Side-chain preferences of a nanobody designed against a Xanthomonas MafI family immunity protein

A tyrosine near the N terminus of the target, a MafI family immunity protein from Xanthomonas, gave the site its character. It lay on a helix beside methionine and isoleucine residues, offering an aromatic ring on a largely nonpolar surface. Every structure and binding effect described here was predicted by computation, and none was measured.

Target sequence: MSIYMTTIKIISLIQKFSDRLNKILIEGVLDYVNNGEAKLAFEILCDHLSEYEINISSSEYNEAAELALQLGFEMKNPPFKYLEQLKNDGVTDLT

Starting nanobody (VHH): DVQLVESGGGLVQPGGSLRLSCAASGRTSSIEVQGWFRQAPGKEREFIGAIEISGPSTYYALSEYGRFTISRDNSKNTLYLQMNSLRPEDTAVYYCAALVLLSPRDPTLRFYWGQGTLVTVSS

In silico complex, binder last:
Amino acid sequence: MSIYMTTIKIISLIQKFSDRLNKILIEGVLDYVNNGEAKLAFEILCDHLSEYEINISSSEYNEAAELALQLGFEMKNPPFKYLEQLKNDGVTDLT
Amino acid sequence: DVQLVESGGGLVQPGGSLRLSCAASGRTSSIEVQGWFRQAPGKEREFIGAIEISGPSTYYALSEYGRFTISRDNSKNTLYLQMNSLRPEDTAVYYCAALVLLSPRDPTLRFYWGQGTLVTVSS
């Protein structure tokens, strides 16, 4: 997968959390993307999710895990190792 | 810079079909990816899929059910979204997005949104 396509997937994931994370945090992460730091933006997004204990769906976890591996991260390392415990599929029940 | 203008939204009955268009203008030679998102009332903006302009790649989000097809007419700089078997749950504002090189001297990618076009699926 190209860096261009990976970047739009990162933006897509950031947008999914725009109502669960503070607006300032979302804006900060998007600013990293707009300054050519999409990989760092993704890492910081995951750090925010774990730091603020944001509930995520299994689908969202799988998207984040796939992106992490595509970007060369190891799921055993922070912040990615903390994501699985955030899973709560009740988030998706709100449709 | 780049401007994106969506069109083709409207009211359609369940089971119907609709084709959306997104015309790009401005620095169109600097576009690397174009894609579609949608935002239903009270929900987050959801990724649908994207096409990489300089390569053969098309990517659809995992929630895609085979009802939507993305295509592009490179001669017109226009992205399309063909939607079939529409359901009330598809009611949303549909947004075109693009990843564009910031300048010839700076390969930083910036993303741009169109204004959106409303699709209402109702009997």
């Amino acid at each position: 997968m190209s860096i261009y396509m990976t970047t739009i997937k990162i933006i897509s994931l950031i947008q999914k959390f725009s109502d669960r994370l503070n607006k300032i945090l979302i804006e900060g992460v998007l600013d990293y993307v707009n300054n050519g730091e999409a990989k760092l933006a993704f890492e910081i997004l995951c750090d925010h999710l774990s730091e603020y204990e944001i509930n995520i769906s299994s689908s969202e976890y799988n998207e984040a895990a796939e992106l992490a591996l595509q970007l060369g991260f190891e799921m055993k390392n922070p912040p990615f190792k903390y994501l699985e415990q955030l899973k709560n599929d009740g988030v998706t029940d709100l449709t | 810079d780049v401007q994106l203008v969506e069109s083709g939204g409207g009211l359609v009955q369940p089971g119907g079909s609709l084709r959306l268009s997104c015309a790009a203008s401005g620095r169109t030679s600097s576009i690397e990816v174009q894609g579609w998102f949608r935002q239903a009332p009270g929900k987050e903006r959801e990724f649908i899929g994207a096409i990489e302009i300089s390569g053969p790649s098309t990517y659809y989000a995992l929630s895609e059910y085979g009802r939507f097809t993305i295509s592009r007419d490179n001669s017109k700089n226009t992205l399309y979204l063909q939607m079939n078997s529409l359901r009330p749950e598809d009611t949303a504002v549909y947004y075109c997005a693009a990843l564009v090189l910031l300048s010839p001297r700076d390969p930083t990618l910036r993303f741009y949104w169109g204004q959106g076009t409303l699709v209402t699926v109702s009997s």

Residues were numbered sequentially along each chain, without an antibody scheme. The starting binder met that tyrosine, Y4, and the target's nearby M5 and I8 with CDR and framework residues. In each round, mutations were made to the best binder so far, called the reference.

The first round tested V33F in CDR1, where the binder's valine rested against target Y4 and I8. With this mutation, the binder was predicted to bind less readily. No reliable pose emerged, so contacts could not explain the loss, although the larger ring may have been hard to accommodate in the starting design.

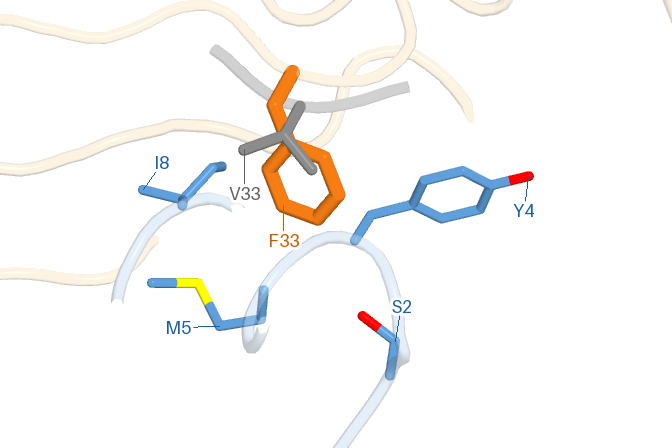
V33F is shown near target S2, Y4, M5 and I8, with the old side chain gray, the new one orange and target residues blue. These views use one predicted model apiece and draw its polar contacts as dashes; only those that persist from model to model count as bonds in the text.

V33F+Y59W+L99M combined that mutation with changes to Y59 in CDR2, which touched target M1, M5 and K9, and L99 in CDR3, which touched T7 and I8. The combination seemed to diminish predicted affinity. The binder could not be placed with confidence, and the effects of the added mutations remained unresolved.

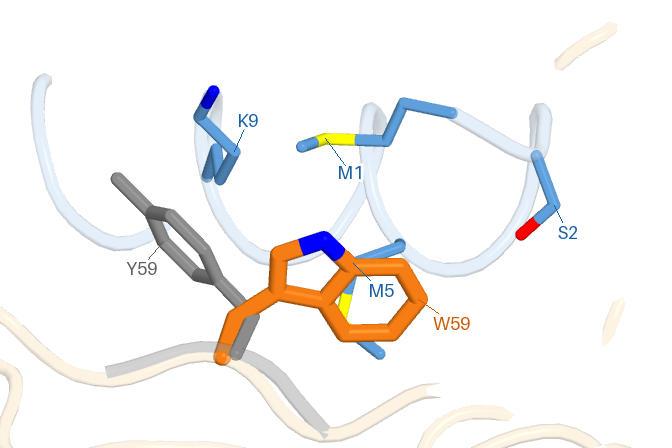
Y59W is shown near target M1, M5 and K9, with the variant laid onto the earlier design's pose.

L99S changed only the leucine lying against target T7 and I8. As a variant of the reference, it was computed to be a weaker binder. Its pose was uncertain, but a short, polar serine would probably cover this stretch of helix less well than leucine.

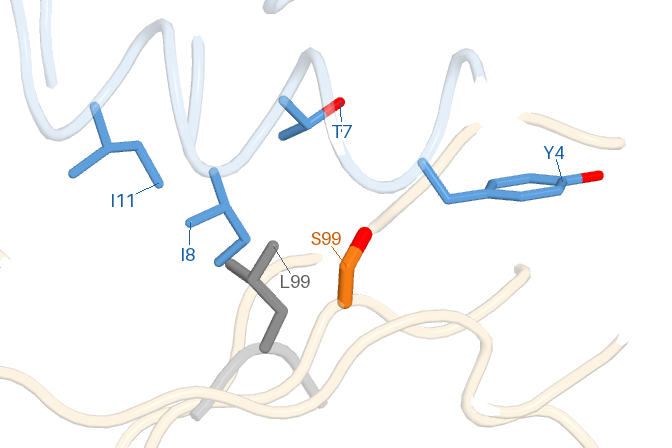
L99S is shown beside target Y4, T7, I8 and I11.

Y59Q replaced the CDR2 tyrosine that lay across target M1, M5 and K9. With Y59Q, the modelled binder held the target more firmly, and it became the reference. Glutamine only grazed M1 and M5, and binder A50 lost its contact with target I8. Added packing therefore did not explain the gain; a flexible, polar side chain may have suited this edge of the site better than a ring.

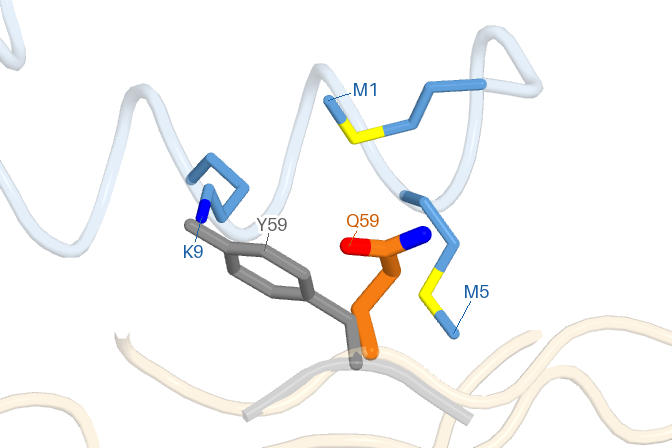
Y59Q is shown beside target M1, M5 and K9.

A50D+L109M+R110M altered a CDR2 alanine resting on target M5, a CDR3 leucine on Y4 and an arginine brushing N34. In this variant, predicted recognition was far poorer than in the reference. No dependable pose was found. A carboxylate beside nonpolar M5 was a plausible cost, but could not be separated from the CDR3 changes.

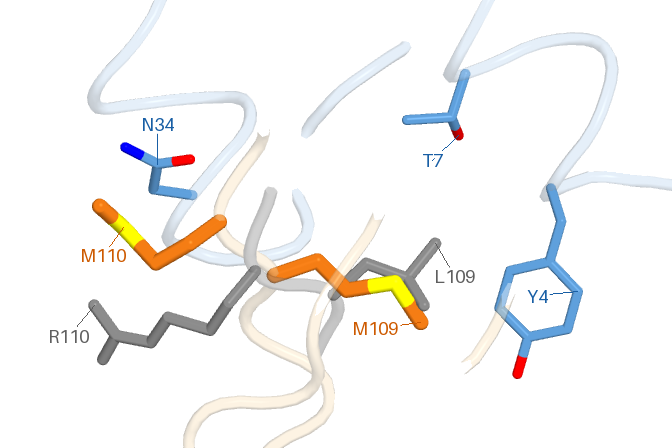
L109M and R110M are shown near target Y4, T7 and N34.

In E32D+E52Y+T58V+Q59R, the outgoing E32 had rested on target Y4 and E52 had hydrogen-bonded to target S2, while T58 skimmed target M5 and Q59 skimmed M1 and M5. The set appeared highly detrimental to predicted binding. The binder's placement was unresolved, leaving disruption of the S2 hydrogen bond as one possibility among several.

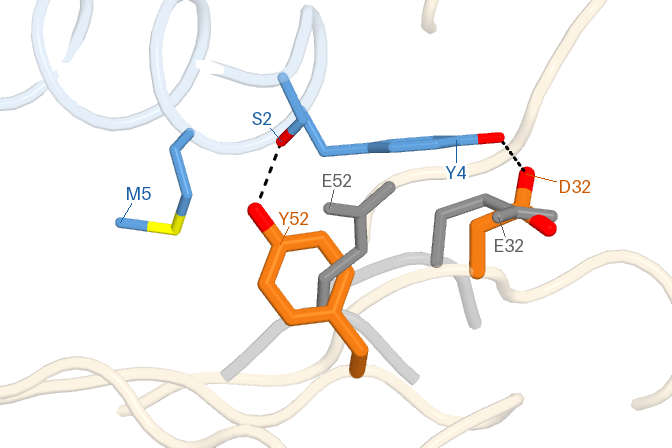
E52Y and E32D are shown near target S2, Y4 and M5.

E32G+P104Y+T108R removed the CDR1 glutamate lying against target Y4 and changed two CDR3 residues, a proline with no steady contact and a threonine on target G36. The binder was now predicted to bind more readily, and all three mutations joined Y59Q in the reference. G32 scarcely reached Y4, Y104 found no steady partner, and R108 stayed on G36, while binder L109 gained contact with target I3. Removing the glutamate may have let the helix settle better, though this round alone could not assign credit.

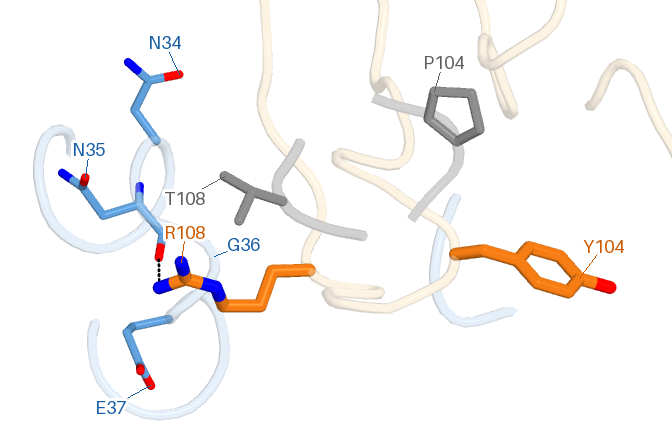
T108R and P104Y are shown with target N34, N35, G36 and E37.

L99A+L101R+F111L was confined to CDR3. L99 had touched target Y4, T7 and I8, and L101 had grazed Y4; F111 had lain against target I11, L30, V33 and N34, with a backbone hydrogen bond to N34. The mutations seemed to diminish computed affinity greatly. R101 reached Y4, but A99 made no steady contact and L111 kept only I11. Binder R45, R110 and W113 also lost contacts, suggesting that shrinking two hydrophobic side chains together had loosened the wider interface.

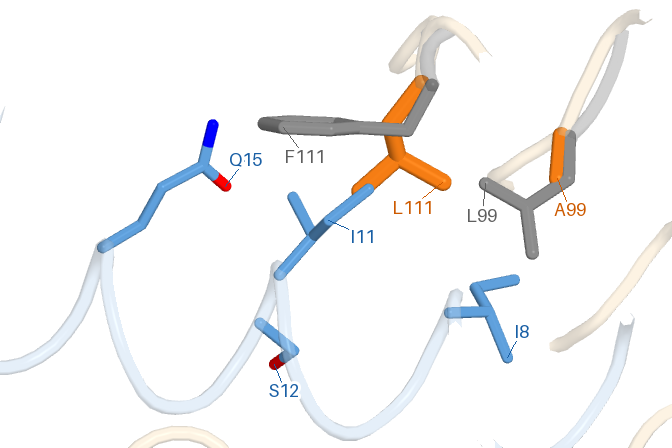
F111L and L99A are shown near target I8, I11, S12 and Q15, with the old binder laid onto the new pose.

Q59F replaced a glutamine that now only brushed target M5. This variant was predicted to be a weaker binder than the reference. Phenylalanine pressed against target M5 and K9, so fuller contact again failed to help. Together with Y59Q, the result suggested that an aromatic ring was a poor fit here.

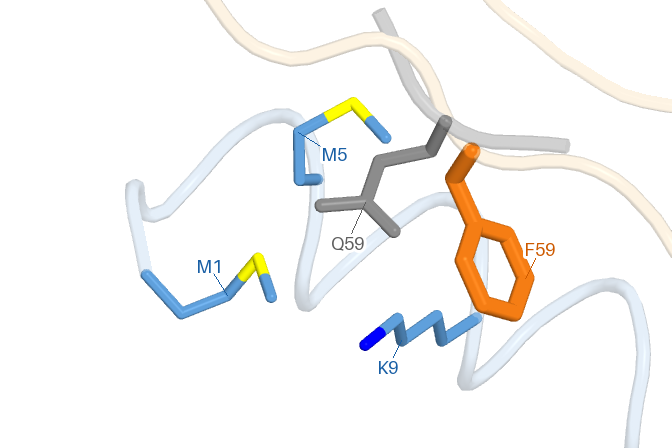
Q59F is shown beside target M1, M5 and K9.

V33Y+A50T+I51M+Q59L changed binder residues surrounding target M5: V33 and A50 lay against it, V33 also met Y4, and I51 and Q59 touched it lightly. With these mutations, the modelled binder held the target far less firmly. It had no trustworthy pose, and crowding around the methionine was only a tentative explanation.

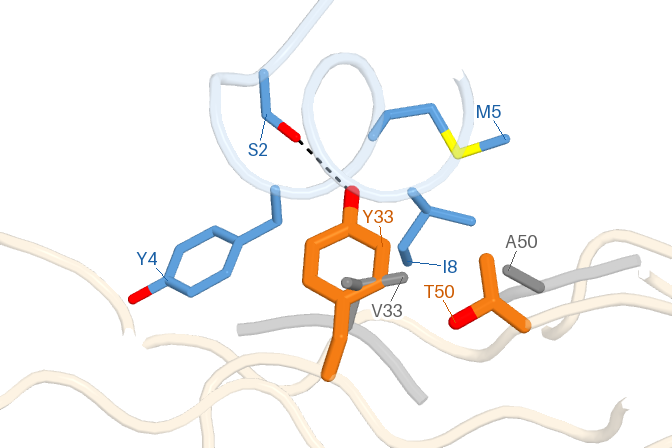
V33Y and A50T are shown near target S2, Y4, M5 and I8.

G32K+Q59Y+R110T+F111L replaced two residues grazing target Y4 and M5, an arginine that rested on target N34 and hydrogen-bonded to its backbone, and the phenylalanine spanning target I11, L30, V33 and N34. Predicted recognition was poorer than in the reference. K32 met Y4, Y59 met M5 and K9, and T110 preserved the hydrogen bond, but L111 retained only I11. Although binder A50 gained target I8, binder L99, L109 and W113 lost contacts, and the losses may have outweighed the gains.

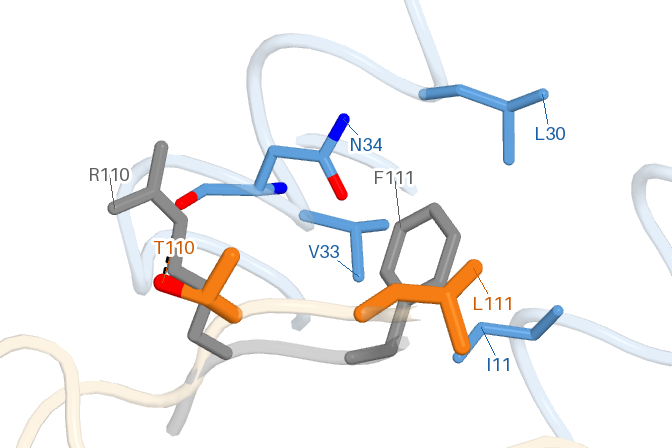
F111L and R110T are shown near target I11, L30, V33 and N34.

A50L+R110N+F111L changed the alanine on target M5 and the same CDR3 pair beside target N34. It appeared strongly detrimental to computed binding. No reliable complex was obtained; leucine may have been too bulky for position 50, though the other mutations could also have contributed.

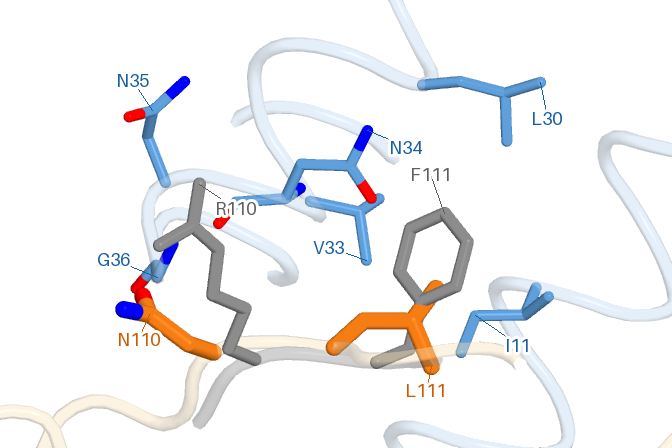
F111L and R110N are shown near target I11, L30, V33, N34 and N35.

G32E restored the original glutamate where glycine made only glancing contact with target Y4. The binder was then expected to bind less readily. E32 rested on Y4 again, while binder L99, L109 and W113 lost target Y4, I3 and I11, respectively. This isolated reversal supported a contribution from glycine, perhaps because it left room for CDR3 to approach the helix.

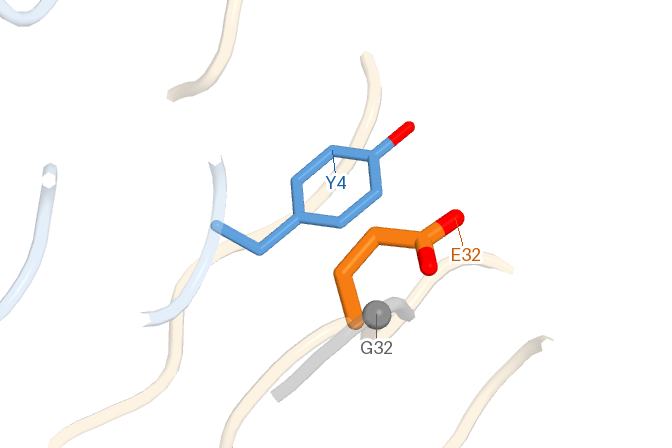
G32E is shown beside target Y4.

A50K+Q59I+R110Q+F111M altered two CDR2 residues facing target M5 and the CDR3 pair that held target N34 and its hydrophobic neighbours. The combination seemed to reduce predicted affinity sharply. The pose was too uncertain to interpret, although a long, charged lysine beside M5 was a plausible liability.

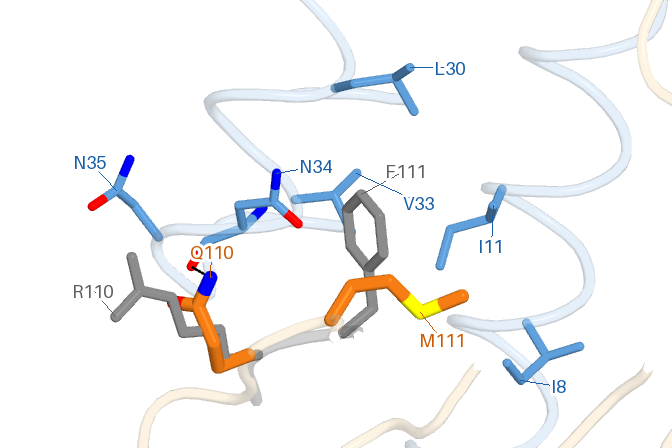
F111M and R110Q are shown near target I8, I11, L30, V33 and N34.

G32R+A50Y+S57W+F111Y enlarged the glycine near target Y4, the alanine on M5, a CDR2 serine without a steady partner and the phenylalanine on the patch around target I11. As a variant of the reference, it was computed to be a much weaker binder. No convincing placement emerged. The added bulk may have obstructed the helix, but no single mutation could be blamed.

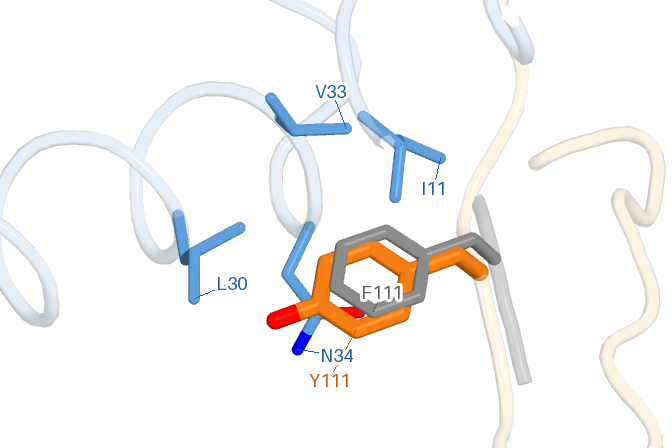
F111Y is shown beside target I11, L30, V33 and N34.

In G32L+V33I+S57K+L101R, the outgoing G32 and L101 had skimmed target Y4, binder V33 had rested on Y4 and M5, and S57 had lacked steady contact. The modelled binder held the target less firmly. L32 lay on Y4, and I33 and F111 both gained target I8, whereas K57 and R101 found no lasting partner and L109 lost target I3. Filling the space at position 32 may again have been costly.

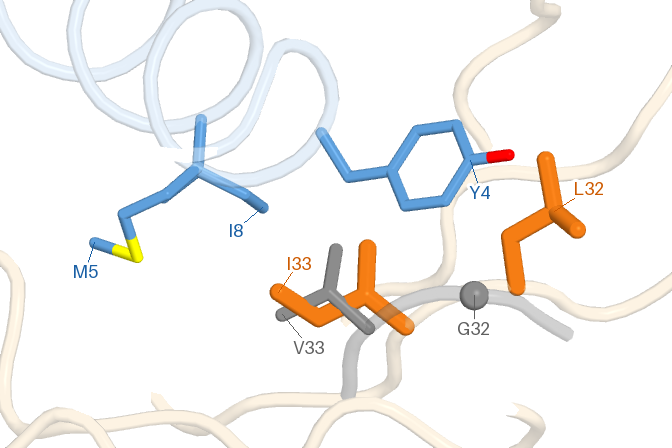
V33I and G32L are shown near target Y4, M5 and I8.

P107H replaced a CDR3 proline that had no steady contact with the target. Predicted recognition was about equal to that of the reference, which was retained. Histidine likewise found no partner. Binder L109, R110 and W113 lost packing against target I3, N34 and I11, respectively, suggesting that these contacts were not decisive by themselves.

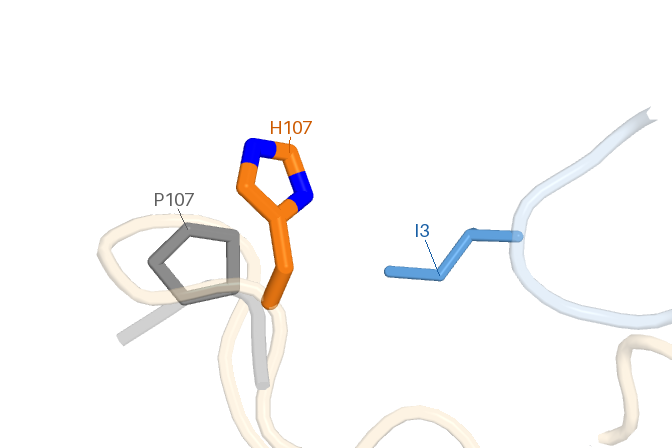
P107H is shown with target I3.

G32Y+A50Y+R108L changed the glycine near target Y4, the alanine on M5 and the arginine on G36. It appeared severely detrimental to predicted binding. The binder could not be positioned reliably, and two new rings facing the same helix may have been more than the interface could accept.

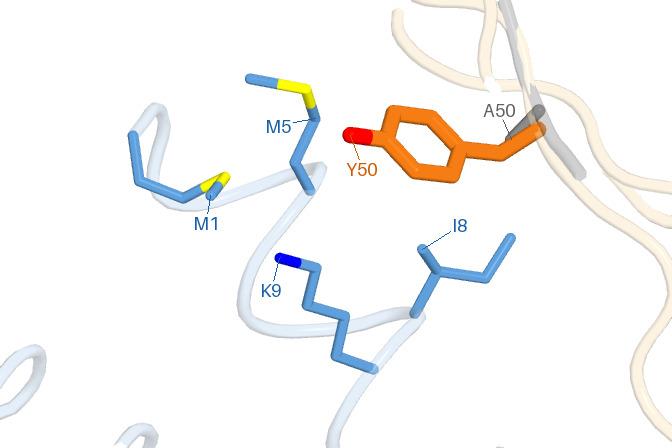
A50Y is shown beside target M1, M5, I8 and K9.

V33F+P107H+R110K+F111L replaced the valine on target Y4 and M5, the unengaged proline, the arginine bonded to target N34 and the phenylalanine on target I11, L30, V33 and N34. The binder was now predicted to bind far more readily, and it became the reference. The pose shifted: F33 covered target Y4, M5 and I8, and H107 lay against target I3, K39 and L71. K110 only skimmed target N34, N35 and G36, and L111 kept only N34.

Elsewhere, binder F47 gained target M5, E52 gained Y4 and Y60 formed a hydrogen bond to S2. Binder F37 left target S12, and E44 moved away from target K16 and the like-charged D19. Because neither V33F nor P107H had helped alone, the mutations probably depended on one another and on the shifted pose.

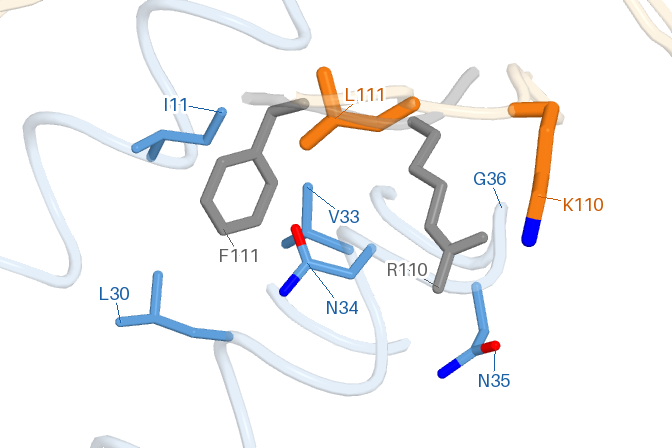
F111L and R110K are shown near target I11, L30, V33, N34, N35 and G36.

This variant, E32G+V33F+Y59Q+P104Y+P107H+T108R+R110K+F111L relative to the start, was the best overall. It was predicted to bind far better than the starting nanobody, with a confidently modelled interface.

Final sequence: DVQLVESGGGLVQPGGSLRLSCAASGRTSSIGFQGWFRQAPGKEREFIGAIEISGPSTQYALSEYGRFTISRDNSKNTLYLQMNSLRPEDTAVYYCAALVLLSYRDHRLKLYWGQGTLVTVSS

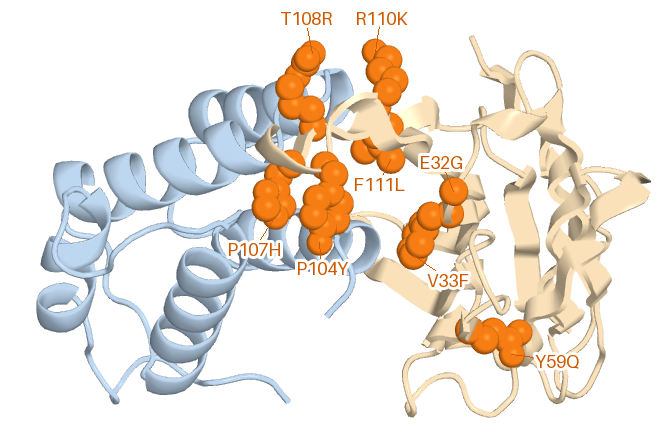
The whole final complex is shown with the target pale blue, the binder pale orange and side chains differing from the start as orange spheres.

Taken together, the predictions favored hydrophobic cover for the target's I3, Y4, M5, T7 and I8, supplied by binder F33, F37, F47, L99, Y104 and L109, with H107 extending to target K39 and L71. Polar interactions bordered this core: binder E52 and Y60 hydrogen-bonded to target S2, R108 formed a salt bridge with target E37, and W113 hydrogen-bonded to target N34, on which L111 also rested. Single mutations supported glycine over glutamate at binder position 32, glutamine over tyrosine or phenylalanine at 59, and leucine over serine at 99.

The predictions also argued against enlarging binder A50, since every variant that did so fared far worse, although none changed it alone. Phenylalanine at 33 and leucine at 111 were favored only together, alongside H107 and K110 in the shifted pose, so the models supported carrying these four as a set and gave no grounds for introducing them piecemeal.